# Nanobody recognition of the sporulation protein SsgA

The nanobody in this study covered a patch of SsgA from Frankiaceae made of several β-strands, their adjoining loops and the edge of a helix. The surface mixed aromatic and aliphatic side chains with acidic groups and exposed backbone.

Target sequence: MTIRHDCVAAELTVRLVQPGGPPLPLAARIRYEQDDPFAVTVDFHTGPDSMVTWTFARDLLRDGVDAPSGEGDVQVWPAKLGGGPVSLEVSSPSGHALFELPRQKVVAFLERTYAAVPLDTESRHFDVEAFLSTLTGLGPEG

Starting nanobody: DVQLVESGGGLVQPGGSLRLSCAASESLFRGKVMAWYRQGPGEQRELVAVISGMGVTEYADSVKGRFTISRDNAKNMVYLLMSNLRPEDTAVYYCNRSPKAPWGQGTQVTVSS

Co-folded model of the target and the binder:
């Protein structure tokens, strides 16, 4: 087990919105790692040994708290105009899923991530040379 | 590169109805949250109605019970059915996926007194 020193995480109870049925509560964990400073990740616990993970832009989540925001397969918007839960709709080849995330937890999580890595400072935390070394096997050399 | 065309606006009497349409390219439409906005004379643009890719809807309080947003996924269309129109509904109406995305030209709705 490896624990990162620069990790922001929060436990959430989310609601999976289902056609023709009551919303399904699921445990989820949202996390932010300073060495991947542009992204947030949500782990949705779909069963005792079952988890689905989605990674997307931190600023997409931030923007989606108050207005529709989206890029690619991830759409975020306020489920109620004026302060309800944060809606997260994800798409895959197998279909769509719509989750409602508790607004207060999402906002608090984002505040913690921006306290750790402020807006417009993200590039200072992303180690381009370490990343490239992982892809190419070449270390940095001057 | 946006193929987002609003239509269906016009001049209508108070209490009347109009149906606005938004034609989008499949790439802009499929799986996207879509919304209607409006901008009245001298006002800032405001969010009026939202519809998710799965058809979940939400409305601004000023239009609840009078406006209905809907979508036709087969035709890549979003609609706004406006009923019981009032002079304060006079505005240019826009559809869009997000306020940061490029805007179309909009469609003018004028409710005459």

All structures and binding outcomes described here were computed, and none was measured. Residues are numbered sequentially along each chain, without an antibody numbering scheme. Every swap was made in the nanobody, and each design was built on and compared with the best design so far, initially the starting sequence.

## 1. M54K/K100G

M54 in CDR2 lay against target E89 and H96, with its backbone hydrogen-bonded to E89. K100 in CDR3 formed a salt bridge with target D63, close to the like-charged R62.

Predicted binding was reduced, and no reliable complex emerged. Losing the methionine's packing or the salt bridge could each have been responsible.

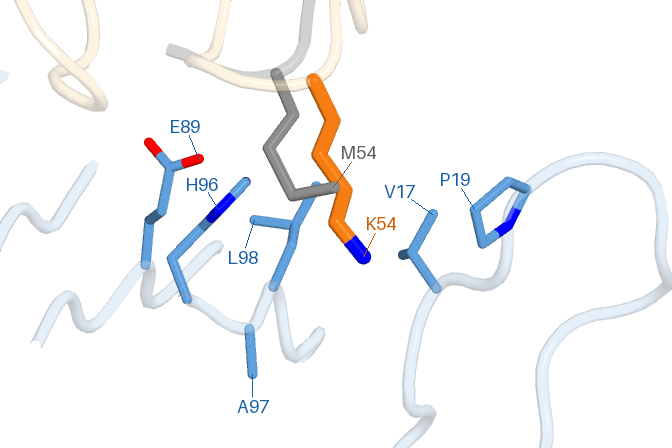
M54K beside target P19, E89, H96 and L98, with the old side chain gray, the new one orange and target residues blue. The close-ups each come from a single predicted structure, whose polar contacts are dashed; the text goes by what most predictions agree on, which may be fewer bonds.

## 2. G53H/P99L

The backbone of G53 in CDR2 hydrogen-bonded to target E89, while P99 in CDR3 rested on target A67.

Predicted binding was essentially unchanged, and neither swap was kept. H53 leaned on target H96 in place of the bond to E89, and L99 still touched A67. New packing may have offset the lost bond.

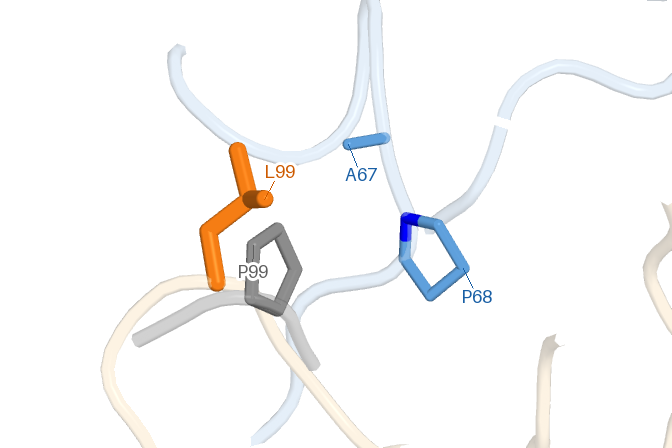
P99L beside target A67 and P68.

## 3. V50A/S98I

V50 in CDR2 packed against target W77, and S98 in CDR3 only grazed target P68 and S69.

This design scored below the starting nanobody, and its placement was uncertain. Alanine may have left a gap beside the tryptophan, or isoleucine may have suited the largely polar loop poorly.

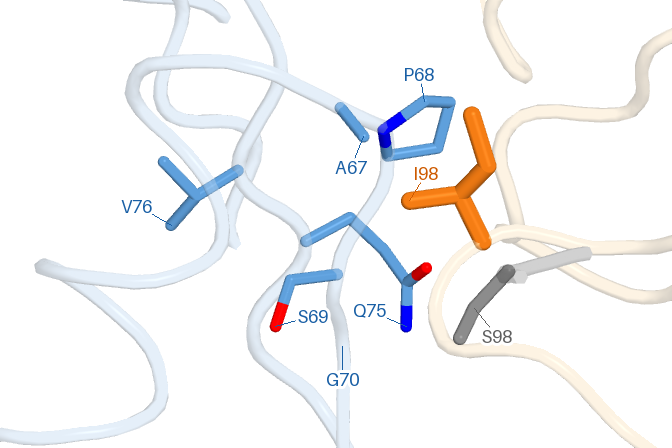
S98I laid onto the earlier pose, near target P68, S69 and G70.

## 4. S52N/P99L

S52 in CDR2 sat against target W77, and P99 touched target A67.

The pair was predicted to impair binding and gave no dependable pose. Since L99 had been tolerated in design 2, suspicion fell on asparagine, which may have been too large for the space beside W77.

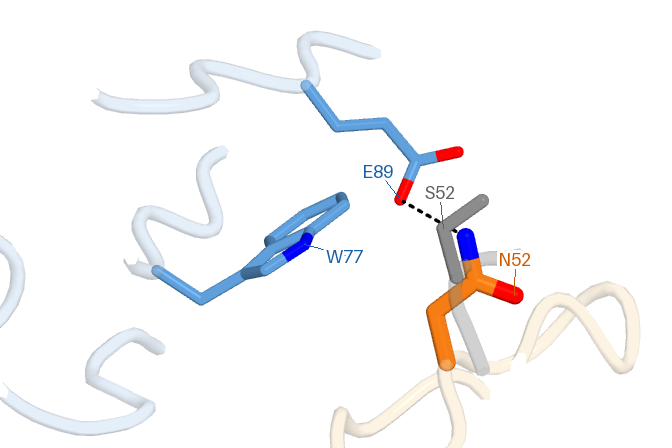
S52N beside target W77 and E89.

## 5. S52K/G53S

These neighbouring swaps replaced the serine against target W77 and the glycine whose backbone bonded to target E89.

The design came out behind in the prediction, without a settled binding mode. Lysine might have paired with E89, but crowding near W77 plausibly outweighed any attraction. An effect of G53S could not be excluded.

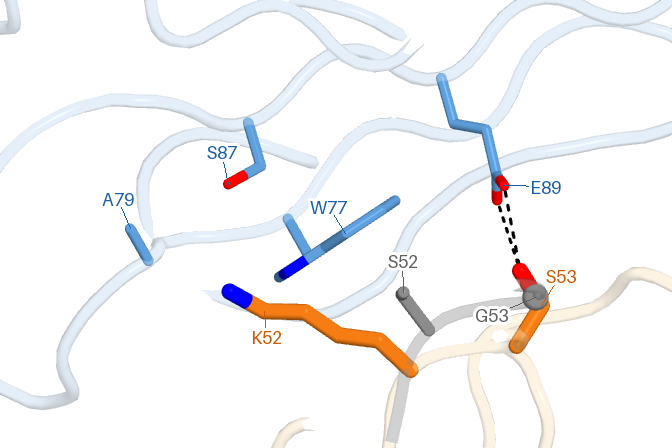
S52K/G53S with target W77, A79, S87 and E89.

## 6. V33H/V56W

V33 in CDR1 nestled against target P68, Q75 and W77. V56 in CDR2 touched target L98.

The nanobody was predicted to bind worse and could not be placed with confidence. Both swaps put rigid rings where compact valines had been, and either might have fitted badly.

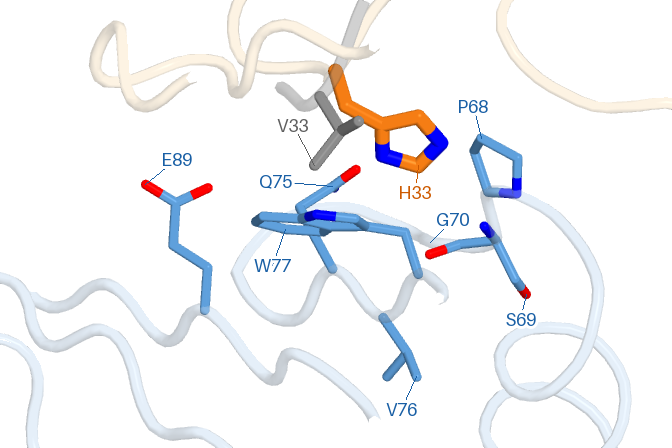
V33H among target P68, Q75, W77 and their neighbours.

## 7. V33R

This swap changed only the CDR1 valine that contacted target P68, Q75 and W77.

Predicted binding was greatly improved, making this the best design so far. R33 kept the valine's packing partners and added hydrogen bonds to the backbone of target S69, G70 and V76, while its own backbone bonded to Q75. Arginine probably suited the site because its flexible stem could pack while its guanidinium tip donated hydrogen bonds to backbone carbonyls. Elsewhere, binder S98 gained a bond to target E71 and binder M54 reached target P19, although P99 left target A67.

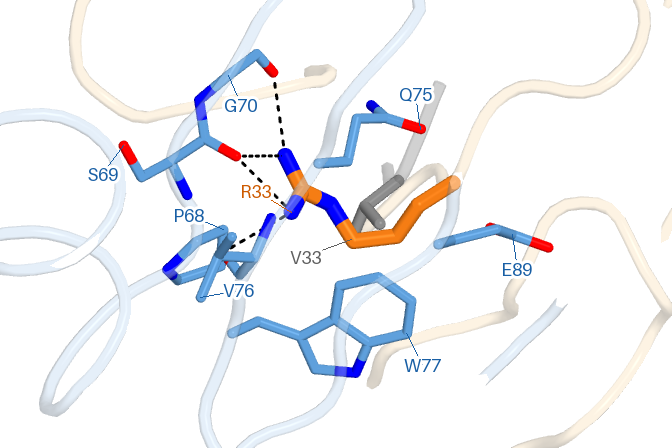
V33R with target P68, S69, G70, Q75, V76 and W77.

## 8. E58T/Y59M

In CDR2, E58 lay against target K80, and Y59 barely reached target L81.

The design scored far above its parent in the prediction, and both swaps were carried forward. T58 hydrogen-bonded to the backbone of target A79 and packed against A79, K80 and L81, whereas M59 remained peripheral. Threonine's short reach, hydroxyl and methyl group seemed a good match for this loop, though the swaps were not tested separately. Binder K32 also gained bonds to target S91 and the G72 backbone.

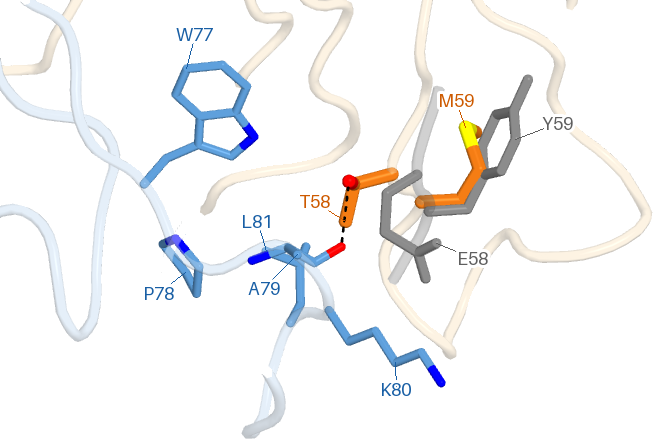
E58T/Y59M beside target A79, K80 and L81.

## 9. K32S

K32 in CDR1 formed a salt bridge with target D73 and hydrogen bonds to target S91 and the G72 backbone.

Predicted binding fell sharply. Serine bonded to target Q75 instead, keeping none of those interactions. The lysine's length and positive charge probably both mattered beside this acidic loop.

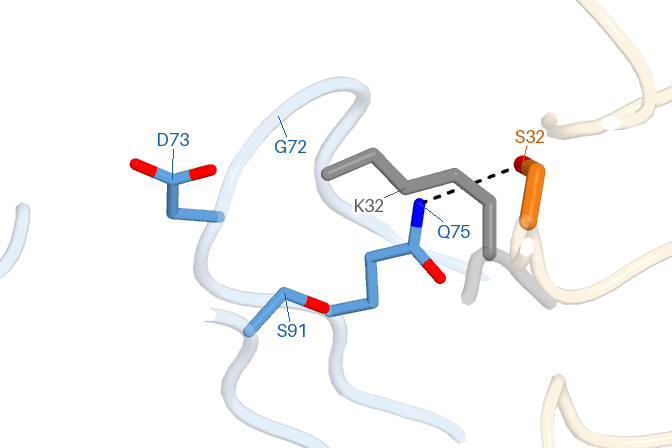
K32S with target G72, D73, Q75 and S91.

## 10. V50I/S98T

V50 packed against target W77, and S98 hydrogen-bonded to target E71.

This design came out ahead in the prediction and became the best design so far. I50 stayed on W77, while T98 kept the E71 bond and packed against target P68, S69 and E71. Each swap added a single carbon, so a snugger fit at either site was plausible. Binder K32 lost its links to target D73 and S91, suggesting that its value did not depend on those particular partners.

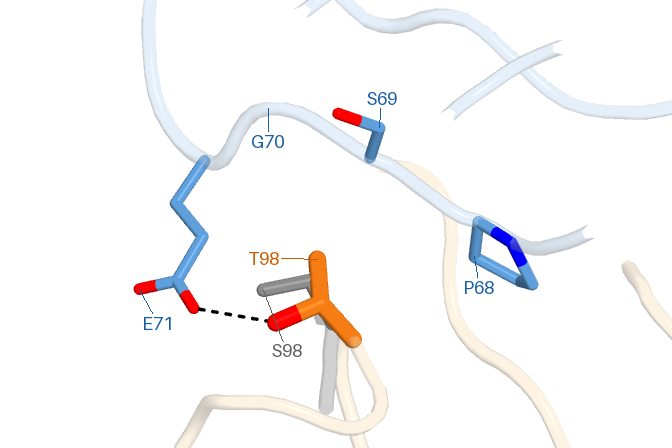
S98T beside target P68, S69, G70 and E71.

## 11. R33E/T98I

R33 packed against target P68, Q75 and W77 and bonded to the surrounding backbone. T98 lay along target P68, S69 and E71, hydrogen-bonding to E71.

The pair was predicted to impair binding severely, and no credible pose remained. Glutamate presumably could not satisfy the carbonyls that arginine had engaged, and isoleucine had no hydroxyl to offer E71.

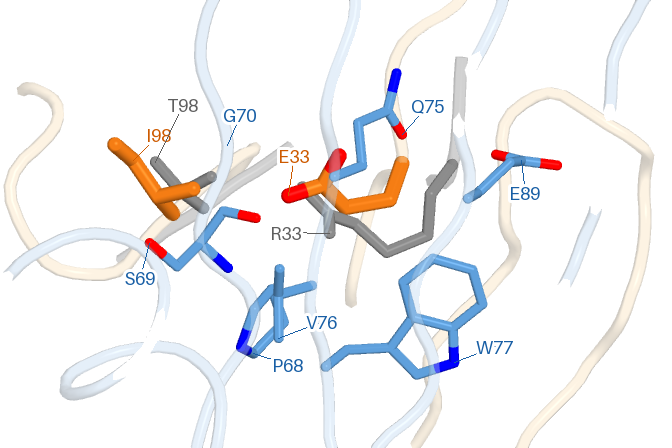
R33E/T98I with target P68, S69, G70, Q75 and W77.

## 12. G31F/T58R

G31 in CDR1 made only glancing contact with target Q75 and H96. T58 bonded to the backbone of target A79 and packed along A79, K80 and L81.

The design scored far below the best design so far in the prediction. F31 packed against H96 and made a backbone bond to Q75, and R58 formed a salt bridge with target E100. However, R58 retained only the A79 packing from threonine's contacts. That lost fit may have outweighed the gains, though the phenylalanine could also have been costly.

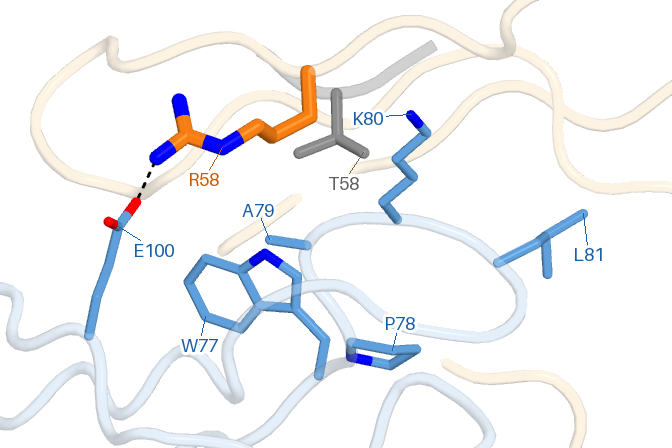
T58R with target A79, K80, L81 and E100.

## 13. K32L/R33Q

K32 now only brushed target E71, G72 and Q75, while R33 held its packing and backbone bonds around target P68 to W77.

Predicted binding was much reduced, with no trustworthy complex. The swaps removed both positive charges from this part of CDR1, which faced an acidic loop. Glutamine could donate hydrogen bonds but probably lacked arginine's reach.

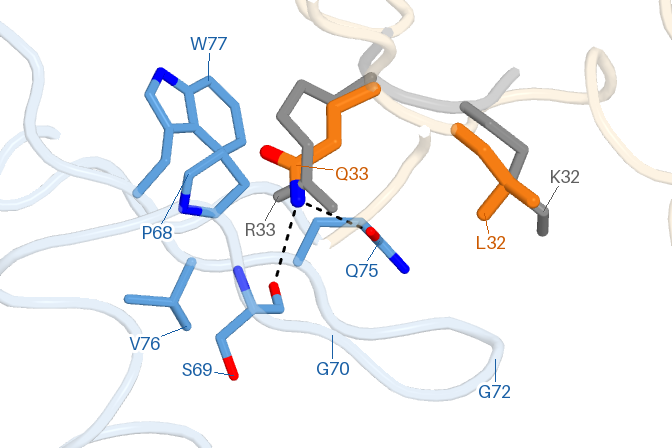
K32L/R33Q with target P68, G70, G72, Q75 and W77.

## 14. F29L/G31I

In CDR1, F29 had no persistent contact with the target, and G31 skimmed target Q75 and H96.

The resulting nanobody was predicted to bind better and became the best design so far. L29 still had no steady partner, the backbone of I31 bonded to Q75, and binder K32 regained target S91. The swaps may have favored a useful loop shape, but the contacts did not fully explain the gain, since F31 had made the same backbone bond.

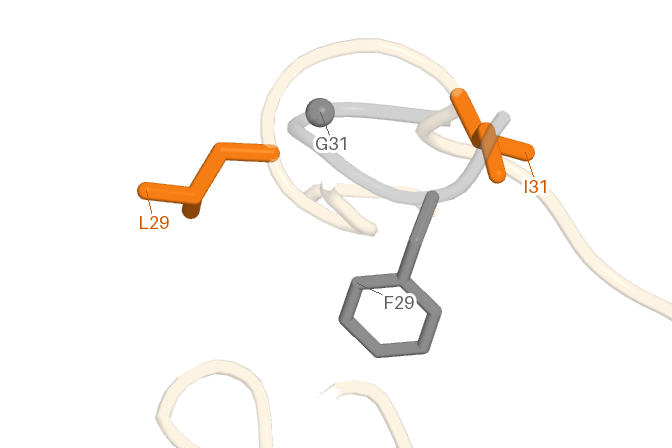
F29L/G31I with the old binder laid onto the new pose and no target residue close enough to be drawn.

## 15. I50A/S52L

I50 and S52 both lay against target W77.

The design came out far behind in the prediction and lacked a convincing pose. Shrinking one side chain while enlarging the other probably spoiled the fit around the ring, in keeping with designs 3, 4 and 5.

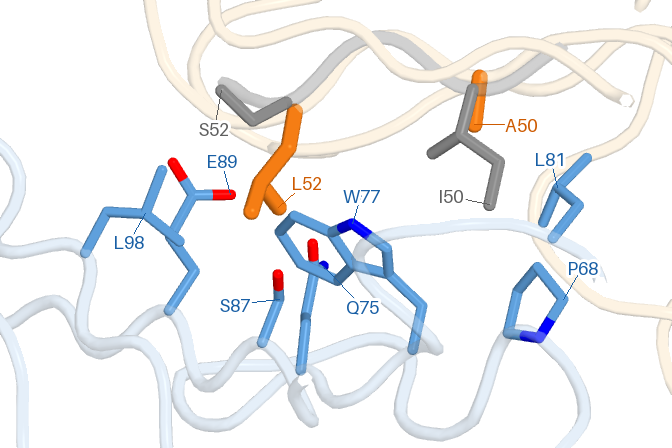
I50A/S52L laid onto the earlier pose, around target P68, W77 and E89.

## 16. R33P

R33 packed against target P68, Q75 and W77, hydrogen-bonding through its side chain to the target backbone and through its backbone to Q75.

This single swap was predicted to impair binding greatly. Proline still touched Q75 and W77, but all of the arginine's hydrogen bonds disappeared, as expected for a residue with neither a polar tip nor a backbone NH. Binder I31, K32 and M54 lost hydrogen bonds too, and extra packing by binder I50 and P99 evidently did not compensate.

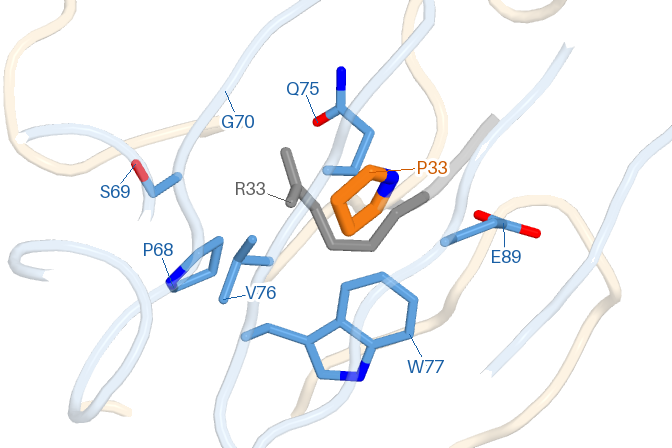
R33P with target P68, S69, G70, Q75, V76 and W77.

## 17. S52M/G53N

S52 rested on target W77, and the G53 backbone bonded to target E89.

Predicted binding was greatly reduced, and the complex was poorly defined. Polar, charged and hydrophobic replacements for S52 had now all accompanied losses, pointing to size as the likely problem, although none was tested alone.

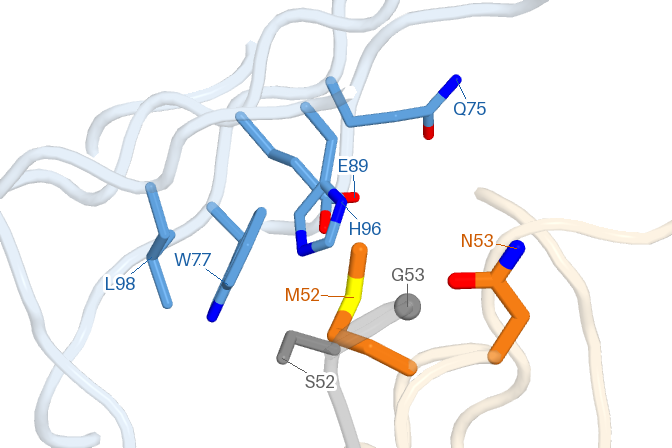
S52M/G53N with target W77, E89, H96 and L98.

## 18. M59Y/T98S

These swaps restored the starting residues at M59, which hardly touched target L81, and T98, which packed along target P68, S69 and E71 and bonded to E71.

The design scored about level in the prediction and was not adopted. Y59 stayed peripheral, and S98 kept the E71 bond. Binder A101 gained a backbone bond to E71 as binder R97 lost its salt bridge there. Unless opposing effects cancelled, this suggested that E58T and V50I had contributed more than their partners in designs 8 and 10.

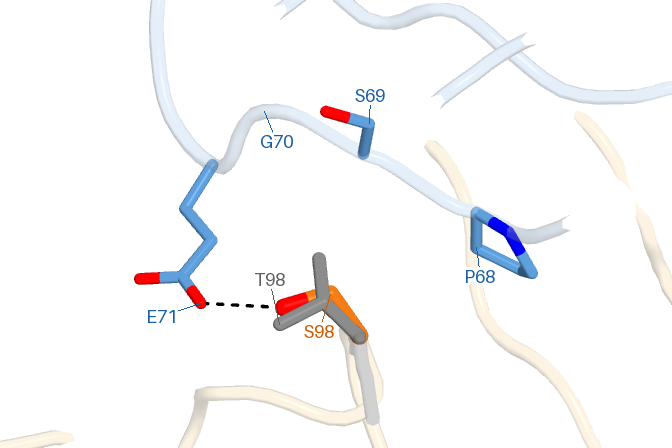
T98S beside target P68, S69, G70 and E71.

## What the target asked of a binder

Design 14 was the best overall, carrying F29L/G31I/V33R/V50I/E58T/Y59M/S98T. It had a confidently modelled interface and was predicted to bind far better than the starting nanobody.

Final sequence: DVQLVESGGGLVQPGGSLRLSCAASESLLRIKRMAWYRQGPGEQRELVAIISGMGVTTMADSVKGRFTISRDNAKNMVYLLMSNLRPEDTAVYYCNRTPKAPWGQGTQVTVSS

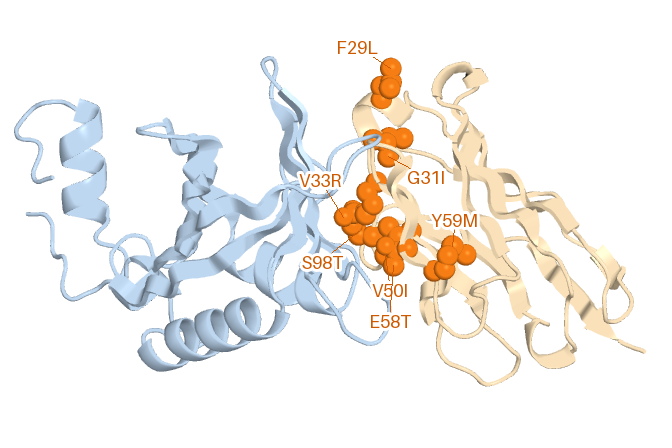
The final complex, with the target pale blue, the binder pale orange and side chains differing from the start as orange spheres.

The predictions most clearly favored arginine at binder position 33, packing against target P68, Q75 and W77 while bonding to nearby backbone, with lysine beside it at 32. Around W77 they favored a branched hydrophobic residue at binder position 50 and a small serine at 52. Threonine at 58 suited the target's A79 to L81 loop, and either serine or threonine at 98 supplied a hydroxyl for target E71. L29 with I31 was favored as a pair, while position 59 seemed permissive.

The best design also retained binder L47, M54 and V56 for hydrophobic packing, CDR2 backbone bonds to target E89, and salt bridges from binder R97 and K100 to target E71 and D63, though their separate contributions were unknown.

The predictions argued against replacing R33 or K32 and, on evidence from paired swaps only, against alanine at 50, larger residues at 52, arginine at 58 and isoleucine at 98. Overall, they favored close packing combined with hydrogen bonds to the target's exposed backbone.